A tryptophan sits among the strands of this site, beside a run of valines and loops rich in glycine, serine and aspartate. The target is a DUF2190 family protein from Desulfovibrionaceae, possibly just one domain of it, and the binder is a nanobody. All structures here are computed, as is every verdict on whether binding rises, falls or holds.

Target: MAQNHICKGKVLDWTNGTGSDVLSGQAVVVGSIFAVALGDIADGESGVLSISEVYALPKAAEALTQGAKVYWDVDGDPKNGVVGSGALTATALNNVYTGVVMNAAVADAETVNVKINA

Starting nanobody: QVQLQESGGGLVQAGGSLRLSCAASGTSLSIAPAGWYRQAPGKERELVAGISPSGRTNYADSVKSRFTISRDNAKNTVYLQMNSLKPEDTAVYYCAAVLSPYVPGFYWGQGTQVTVSS

The predicted pose of the binder on its target:
């Protein structure tokens, strides 16, 4: 292992400054990093976010092919979810890079499996 | 401390009406996507209705034209008007809101029981 190796880089220590509690499994955007909370993190507290692995996330009503890059549209319309609550899309412009689609998802699917930050 | 408090559930005969309320404390719903989900015993939680910050609304097909979602920003409250209730509408109804653009996903209320008798 190289002398400059620190860790595997699969997690991020994070202090919740959002004004609301973050629950286990919720996504958290930290700069350009799309992360998932590994436990409940109360507002003002520190916890651990996953910045790797595969997660099922809400998607827009569009088909997504295996290997496609997907982006989080903060104002997006998730399939069968609250309008404007956010959704993954293949459209990059003005959206936050999230990761790569692991399994193809049809347009009517509500979620897609994404390897985050891939 | 952020809290979403549902009220207005209860027992009602088929064809009747109920109005659910979701009052928020510790946060503002005026800029938040918010909505109602429901969960019947042994079933997955499902969308009932959603409302965006701009006032766009959406509904599950099973409740369209019978249910109406609205928001009163002065009272920091989201409402679900449920008319022409059917036994199939029996479920625990949950209020949900997105409380931060940096935390995709919902903060949930505790739920209120709606029971529709035939």
């Amino acid at each position: 292992m190289a002398q400059n190796h620190i860790c595997k880089g699969k997690v991020l220590d994070w202090t919740n400054g959002t004004g609301s509690d973050v629950l286990s499994g919720q996504a958290v955007v930290v700069g350009s990093i799309f992360a998932v909370a590994l436990g409940d993190i109360a507002d003002g507290e520190s916890g651990v976010l996953s910045i790797s692995e595969v997660y099922a996330l809400p998607k827009a009503a569009e088909a997504l092919t295996q290997g496609a890059k997907v982006y989080w549209d903060v104002d997006g319309d998730p399939k069968n979810g609250v309008v404007g609550s956010g959704a993954l899309t293949a459209t990059a412009l003005n959206n936050v890079y999230t990761g790569v689609v692991m399994n193809a998802a049809v347009a009517d699917a509500e979620t897609v499996n994404v390897k985050i930050n891939a | 401390q952020v809290q979403l408090q549902e009220s207005g559930g209860g027992l009602v005969q088929a064809g009747g009406s109920l109005r659910l309320s979701c009052a928020a404390s510790g946060t503002s719903l005026s800029i938040a996507p918010a909505g109602w989900y429901r969960q019947a015993p042994g079933k997955e939680r499902e969308l009932v209705a959603g409302i965006s910050p701009s006032g766009r609304t959406n509904y599950a097909d099973s409740v369209k034209s019978r249910f109406t979602i609205s928001r009163d920003n002065a009272k920091n409250t989201v409402y679900l008007q449920m008319n022409s209730l059917k036994p199939e509408d029996t479920a625990v109804y949950y209020c949900a809101a997105v409380l931060s653009p940096y935390v995709p996903g919902f903060y949930w209320g505790q739920g209120t029981q709606v029971t529709v008798s035939s």

Numbering runs sequentially along each chain, without an antibody scheme. Residues belong to the binder unless marked as the target's. Each variant is built on, and compared with, the current lead, initially the starting nanobody.

Problem: Is any binding benefit predicted from leucine in place of Pro33, arginine in place of Gly35 and valine in place of Ser100? Pro33 rests against target Gly84 and Ser85; the others graze target Val82 and Thr18, respectively.

Solution: None; they are a large predicted liability. No reliable pose emerges. The larger residues at 33 and 35 may crowd the target loop.

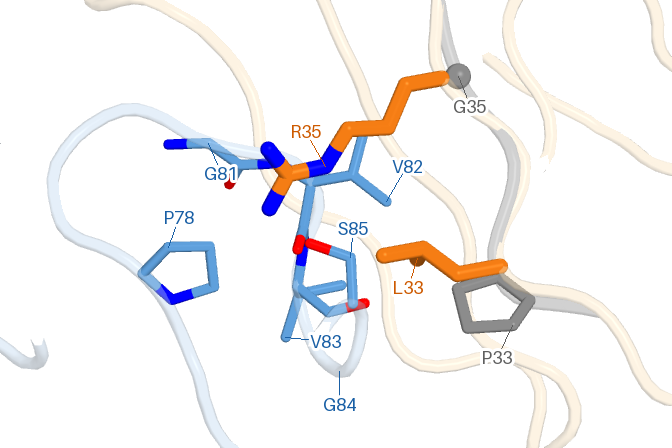
Leu33 and Arg35, overlaid on the earlier pose near target Val82 to Ser85, with old side chains gray, new ones orange and target residues blue. Only one of the repeated predictions is pictured each time, with dashes for its possible hydrogen bonds; only those that persist from model to model count as bonds in the text.

Problem: Is binding predicted to suffer with alanine in place of Leu29, Pro33 and Pro104? Leu29 has no steady contact, Pro33 meets target Gly84 and Ser85, and Pro104 lies against target Ala27, Val29, Phe34 and Trp72.

Solution: No, predicted binding improves greatly, and this becomes the current lead. Ala33 keeps target Ser85, and Val2 reaches target Ser20 and Asp21. Ala104 keeps target Trp72 and gains a backbone hydrogen bond with target Ala27. Unlike proline, alanine has an amide hydrogen to donate, a plausible cause, though no mutation is tested alone.

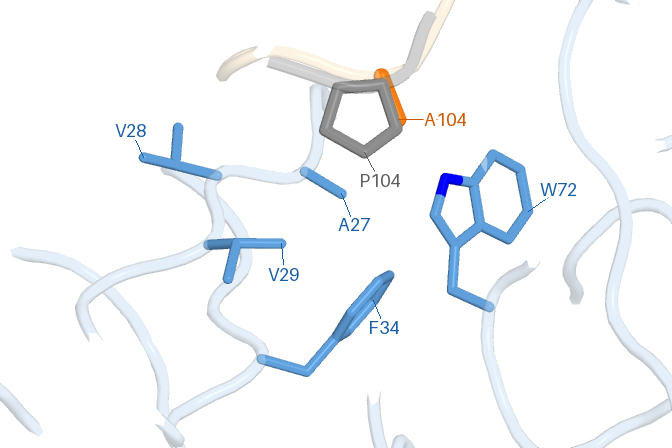
Alanine in place of Pro104, near target Ala27, Val29, Phe34 and Trp72.

Problem: Is predicted binding better with tyrosine in place of Val98 and Val103 and leucine in place of Tyr107, or not? Val98 touches target Ser85, and Val103 target Thr18 and Gln26. Tyr107 packs against target Leu23 and hydrogen-bonds to target Gln26 and the Asp21 backbone.

Solution: Not better; far worse in the model. Tyr98 keeps its contact and Tyr103 moves to target Ala27. Leu107 retains only target Leu23, and its inability to form those hydrogen bonds probably contributes.

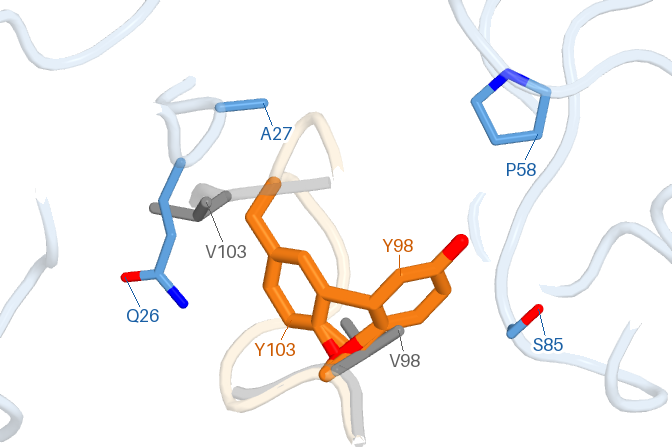
Tyr98 and Tyr103 near target Gln26, Ala27 and Ser85, with the old binder overlaid.

Problem: Is predicted binding worse or better with leucine in place of Ser52, methionine in place of Asn58 and isoleucine in place of Val103? Ser52 touches target Val83, Asn58 hydrogen-bonds to the target backbone at Gly81 and Val83, and Val103 meets target Thr18 and Gln26.

Solution: Worse. The pose shifts. Leu52 adds target Asp75 and Ile103 adds target Val22 and Val28, but Met58 loses both hydrogen bonds, which the extra packing apparently cannot repay.

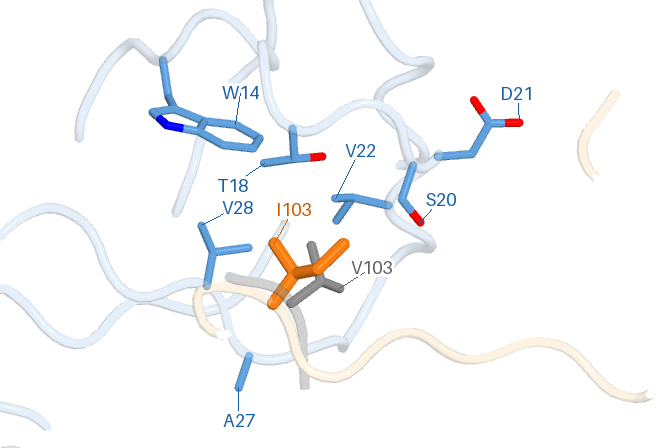
Ile103 near target Thr18, Val22 and Val28.

Problem: Could arginine in place of Asn58 and valine in place of Tyr102 weaken the interaction? Asn58 holds the target's Gly81 and Val83 backbone, and Tyr102 pairs backbone to backbone with target Val29.

Solution: Yes, the predicted weakening is large. The pose moves and all those hydrogen bonds disappear, likely outweighing Arg58's new salt bridge with target Asp77.

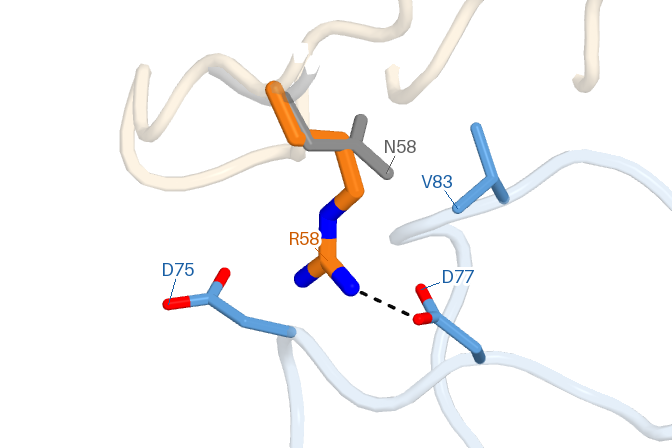
Arg58 near target Asp75, Asp77 and Val83, with the old binder overlaid.

Problem: Is any benefit expected from histidine in place of Ser100 and arginine in place of Pro101? Ser100 has no steady contact, and Pro101 brushes target Val74.

Solution: Yes, a predicted benefit, and this becomes the current lead. His100 packs against target Thr18 and Arg101 against target Val74. The longer side chains seem to reach unused surface.

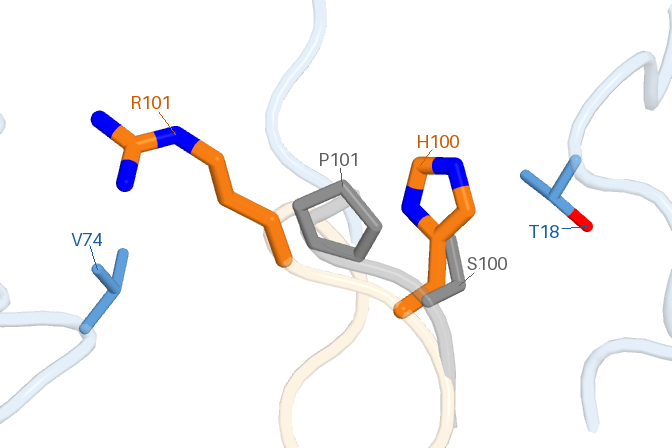
His100 and Arg101 beside target Thr18 and Val74.

Problem: Does the model say binding is hurt by alanine in place of Gly50, serine in place of Arg101 and phenylalanine in place of Tyr107? Gly50 skims target Val82 and Val83, Arg101 touches target Val74, and Tyr107 bonds to target Asp21 and Gln26.

Solution: Yes, predicted binding suffers badly, with no dependable pose. Crowding at 50, shorter reach at 101 or the missing hydroxyl at 107 could each contribute.

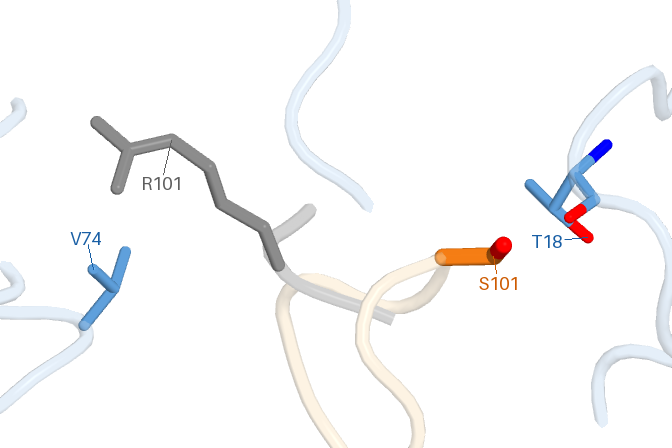
Ser101, overlaid on the earlier pose near target Thr18 and Val74.

Problem: Is computed binding better with tyrosine in place of Thr27, phenylalanine in place of Leu99 and histidine in place of Tyr102, or not? Thr27 hydrogen-bonds to target Gly19 and Ser20, Leu99 grazes target Ser20, and Tyr102 pairs with target Val29.

Solution: It is predicted to be worse. Phe99 and His102 preserve the old contacts, while Tyr27 packs without hydrogen-bonding. Threonine's hydroxyl, close to the backbone, probably fits this loop better.

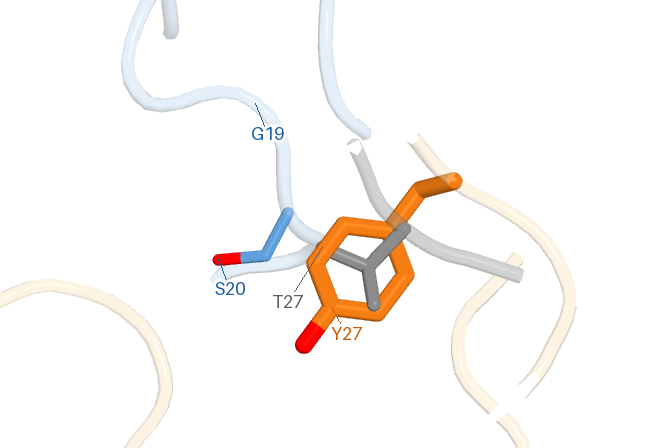
Tyr27 beside target Gly19 and Ser20.

Problem: Is modelled binding worse or better with leucine in place of Gly50, serine in place of Asn58 and asparagine in place of Tyr107? Gly50 skims target Val82 and Val83, Asn58 bonds to that loop, and Tyr107 bonds to target Asp21 and Gln26.

Solution: Far worse, and no credible pose is found. Both replacements at 58 and 107 are polar, but may be too short to reach the old partners.

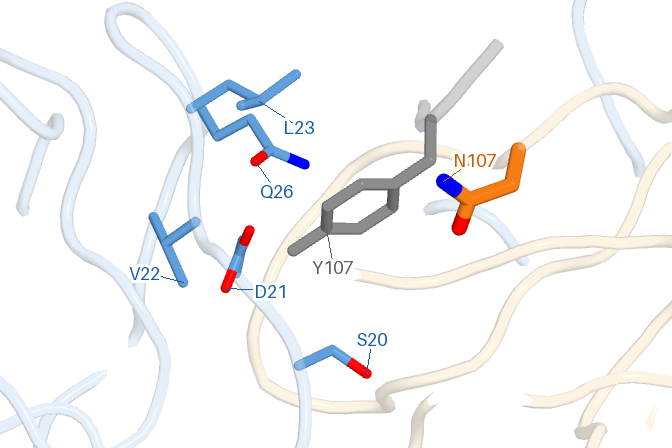
Asn107 near target Asp21, Leu23 and Gln26.

Problem: Could histidine in place of Thr27 and leucine in place of Ile51 weaken the interaction? Thr27 bonds to target Gly19 and Ser20; Ile51 brushes target Val82 and Val83.

Solution: Yes, the model weakens it greatly. Leu51 stays marginal, while His27 only grazes target Gly19, again suggesting that threonine's hydrogen bonds matter.

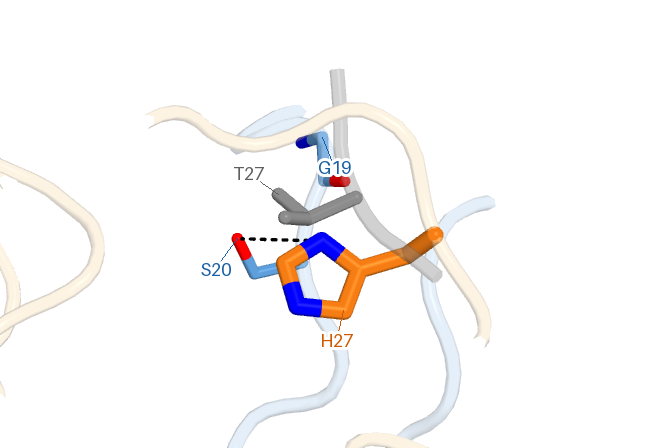
His27 near target Gly19 and Ser20.

Problem: Is any benefit predicted from tryptophan in place of Arg56, valine in place of His100 and leucine in place of Tyr102? Arg56 forms a salt bridge with target Asp77 and touches target Val83, His100 meets target Thr18, and Tyr102 pairs with target Val29.

Solution: None; the computed cost is large. Val100 keeps its contact, and Leu102 keeps the backbone bond but not the packing. Trp56 forfeits the salt bridge, a likely part of the loss.

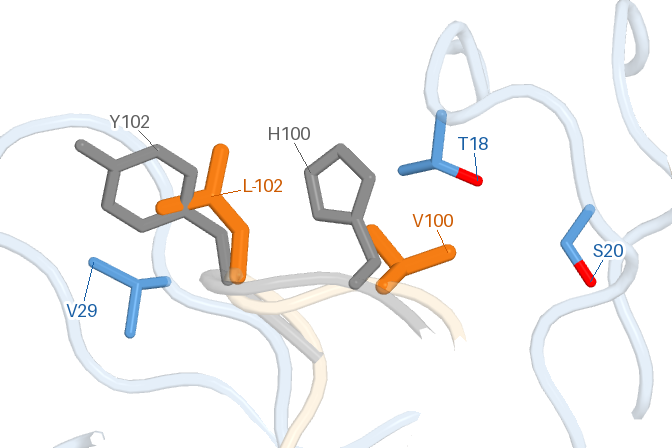
Val100 and Leu102 near target Thr18, Ser20 and Val29.

Problem: Is binding expected to suffer with arginine in place of Pro53 and lysine in place of Gly105? Pro53 rests on target Gly84, and Gly105 skims target Gln26.

Solution: Yes, predicted binding drops sharply. Arg53 forms a salt bridge with target Asp75, and Lys105 hydrogen-bonds to target Ser24 and Gln26. However, Thr27 loses its bond to target Ser20 and Ala104 its packing against target Ala27, so the gains may unsettle existing contacts.

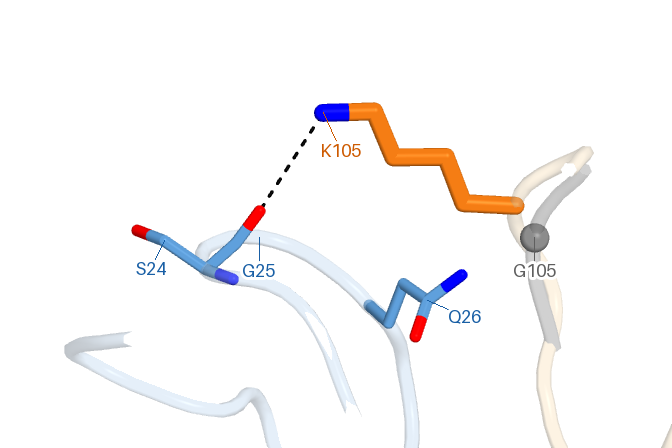
Lys105 beside target Ser24, Gly25 and Gln26.

Problem: Is predicted binding better with phenylalanine in place of Gly50, threonine in place of Ile51 and aspartate in place of Ser52, or not? The first two graze target Val82 and Val83; Ser52 packs against target Val83.

Solution: Not better; far worse in the model. Phe50 meets target Val83 and Gly84, but the pose shifts and positions 51 and 52 lose contact. The ring may push the loop away, and aspartate is an unlikely partner for this acidic region.

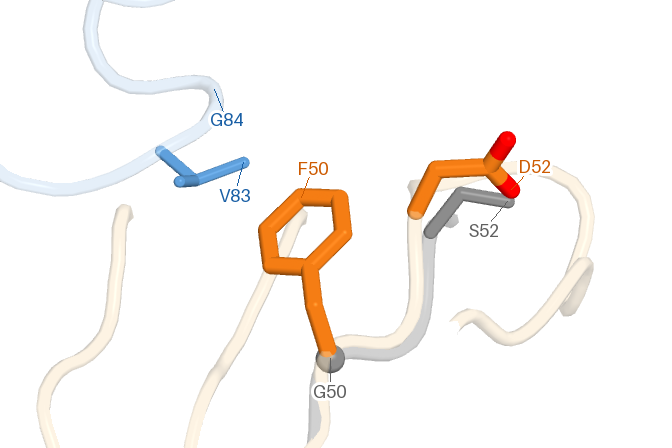
Phe50 and Asp52 near target Val83 and Gly84, with the old binder overlaid.

Problem: Is computed binding worse or better with arginine in place of Gly26 and proline in place of Ala33? Gly26 has no steady contact, and Ala33 touches target Ser85.

Solution: Worse. Arg26 finds no partner, and Pro33 regains target Gly84 as Pro53 loses it. These contacts do not explain the decline.

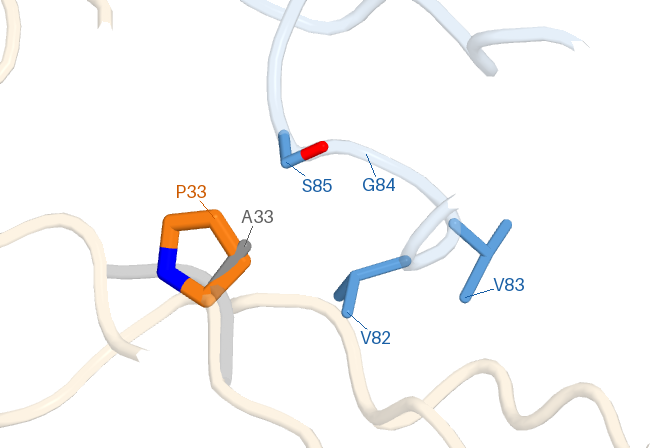
Pro33 near target Gly84 and Ser85.

Problem: Could methionine in place of Gly50, valine in place of Asn58 and tryptophan in place of Tyr107 weaken the interaction? Gly50 skims target Val82 and Val83, Asn58 bonds to that loop, and Tyr107 grips target Asp21, Leu23 and Gln26.

Solution: Yes, a large weakening is predicted. Met50 touches target Val83, but Val58 and Trp107 have no steady contacts, probably leaving both edges of the site unanchored.

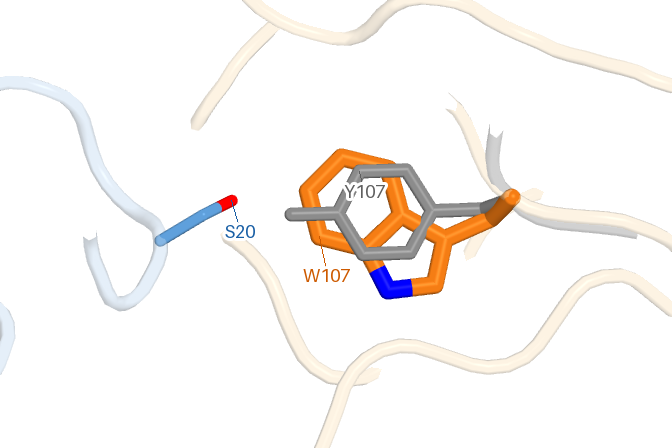
Trp107 near target Ser20, with the old binder overlaid.

Problem: Is any benefit expected from valine in place of Ser28, serine in place of Pro53 and glycine in place of Phe106? Ser28 pairs with the target's Gly19 backbone, Pro53 touches target Gly84, and Phe106 covers target Val82 and Ser85 while its backbone bonds to target Gln26.

Solution: None; they are a heavy predicted liability. Val28 keeps its bond, but Ser53 leaves target Gly84 and the pose shifts. Gly106 hardly makes contact, and the missing ring likely leaves a hydrophobic gap.

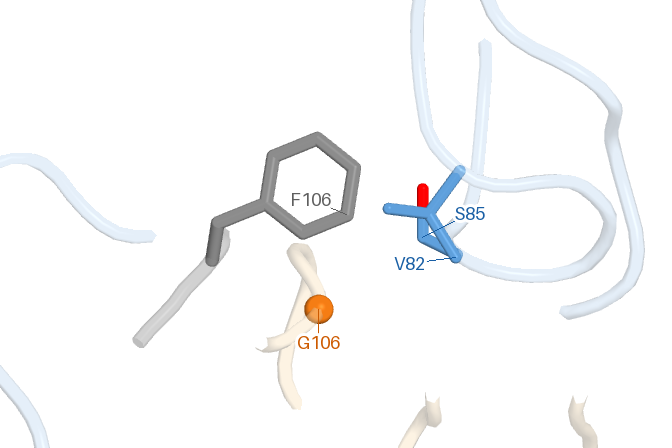
Gly106 near target Val82 and Ser85.

Problem: Is predicted binding hurt by glutamine in place of Leu99, leucine in place of His100 and tyrosine in place of Gly105? The old residues graze target Ser20, pack against target Thr18 and skim target Gln26, respectively.

Solution: Yes, it suffers greatly in the model. Gln99 stays marginal, Leu100 adds target Ser20, and Tyr105 lies against target Gly25 and Gln26. Thr27 again loses its bond to target Ser20, hinting that bulk at 105 disturbs the fit.

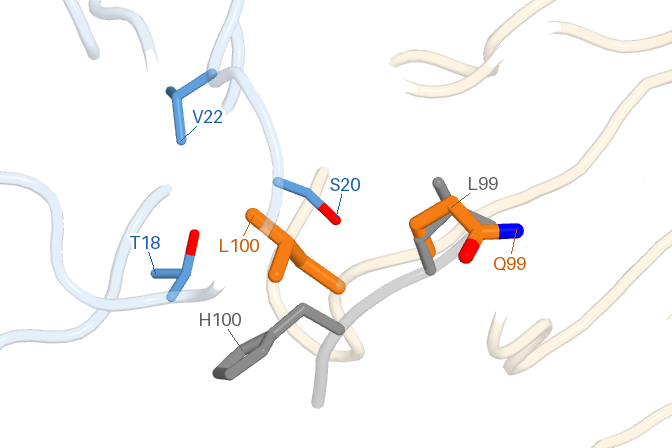
Gln99 and Leu100 near target Thr18, Ser20 and Val22.

Problem: Is modelled binding better with tryptophan in place of Asn58, asparagine in place of Tyr102 and histidine in place of Tyr107, or not? Asn58 bonds to target Gly81 and Val83, Tyr102 to target Val29, and Tyr107 to target Asp21 and Gln26.

Solution: It is predicted to be far worse. Asn102 keeps its contacts, so the hydrogen bonds lost at 58 and 107 are the likelier cause.

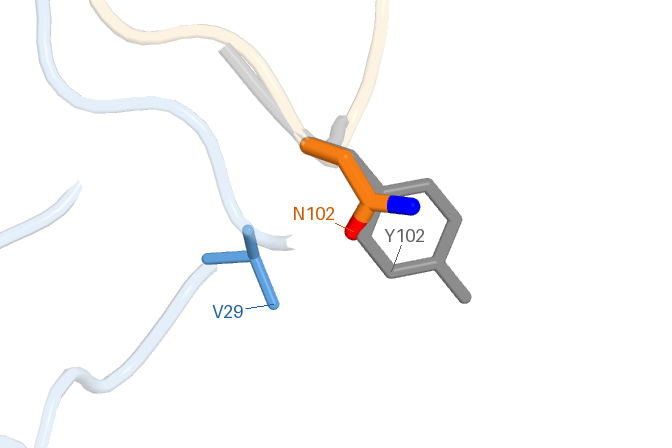
Asn102 beside target Val29.

Problem: Is predicted binding worse or better with threonine in place of Ser28, histidine in place of Ala32 and methionine in place of Leu99? Ser28 pairs with the target's Gly19 backbone, Ala32 has no steady contact, and Leu99 brushes target Ser20.

Solution: Better, and this becomes the current lead. Contacts at the mutated positions are unchanged and leave the gain unexplained. It may be indirect, since Leu47 now meets target Asn80 and Val82, and Tyr102 reaches target Val74.

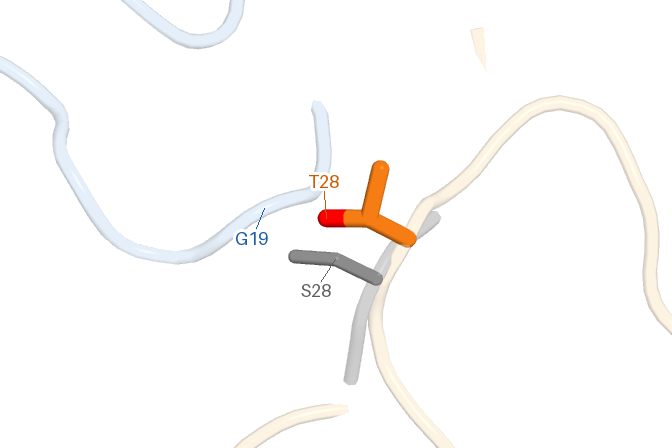
Thr28 beside target Gly19.

That last variant is the best overall, with a confidently modelled interface and far better predicted binding than the start. It carries Thr28, Ala29, His32, Ala33, Met99, His100, Arg101 and Ala104.

Final nanobody: QVQLQESGGGLVQAGGSLRLSCAASGTTASIHAAGWYRQAPGKERELVAGISPSGRTNYADSVKSRFTISRDNAKNTVYLQMNSLKPEDTAVYYCAAVMHRYVAGFYWGQGTQVTVSS

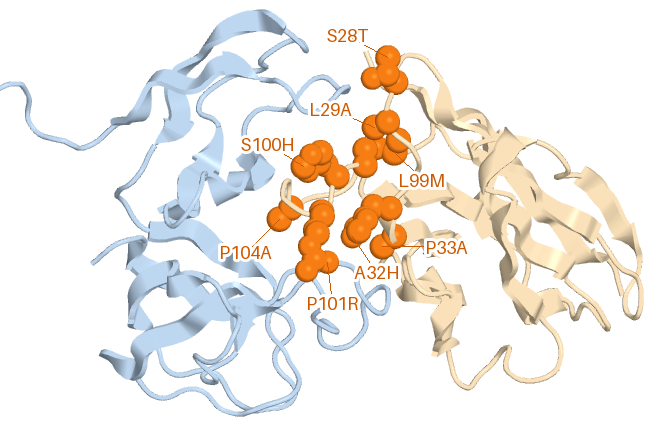
The final complex, with the target pale blue, the binder pale orange and side chains that differ from the start as orange spheres.

The predictions favor a binder that hydrogen-bonds to this target's exposed backbone, though mutations always come in groups, so each preference is an inference. Thr27 supplies a short polar side chain for target Gly19 and Ser20, Asn58 an amide for target Gly81 and Val83, and Tyr107 a ring and hydroxyl for target Asp21, Leu23 and Gln26. Every variant replacing one of these fares worse. The backbones of Tyr102 and Ala104 pair with target Val29 and Ala27, favoring a small residue other than proline at 104, beside target Trp72.

Around these anchors, the models favor hydrophobic cover for target Val82 from Tyr37, Leu47 and Phe106, and longer side chains at 100 and 101. Arg56 and Arg101 supply positive charge for target Asp77 and Asp75 in the final design. The predictions argue against enlarging Gly50 or Gly105, and against trading established hydrogen bonds for extra bulk or a new salt bridge.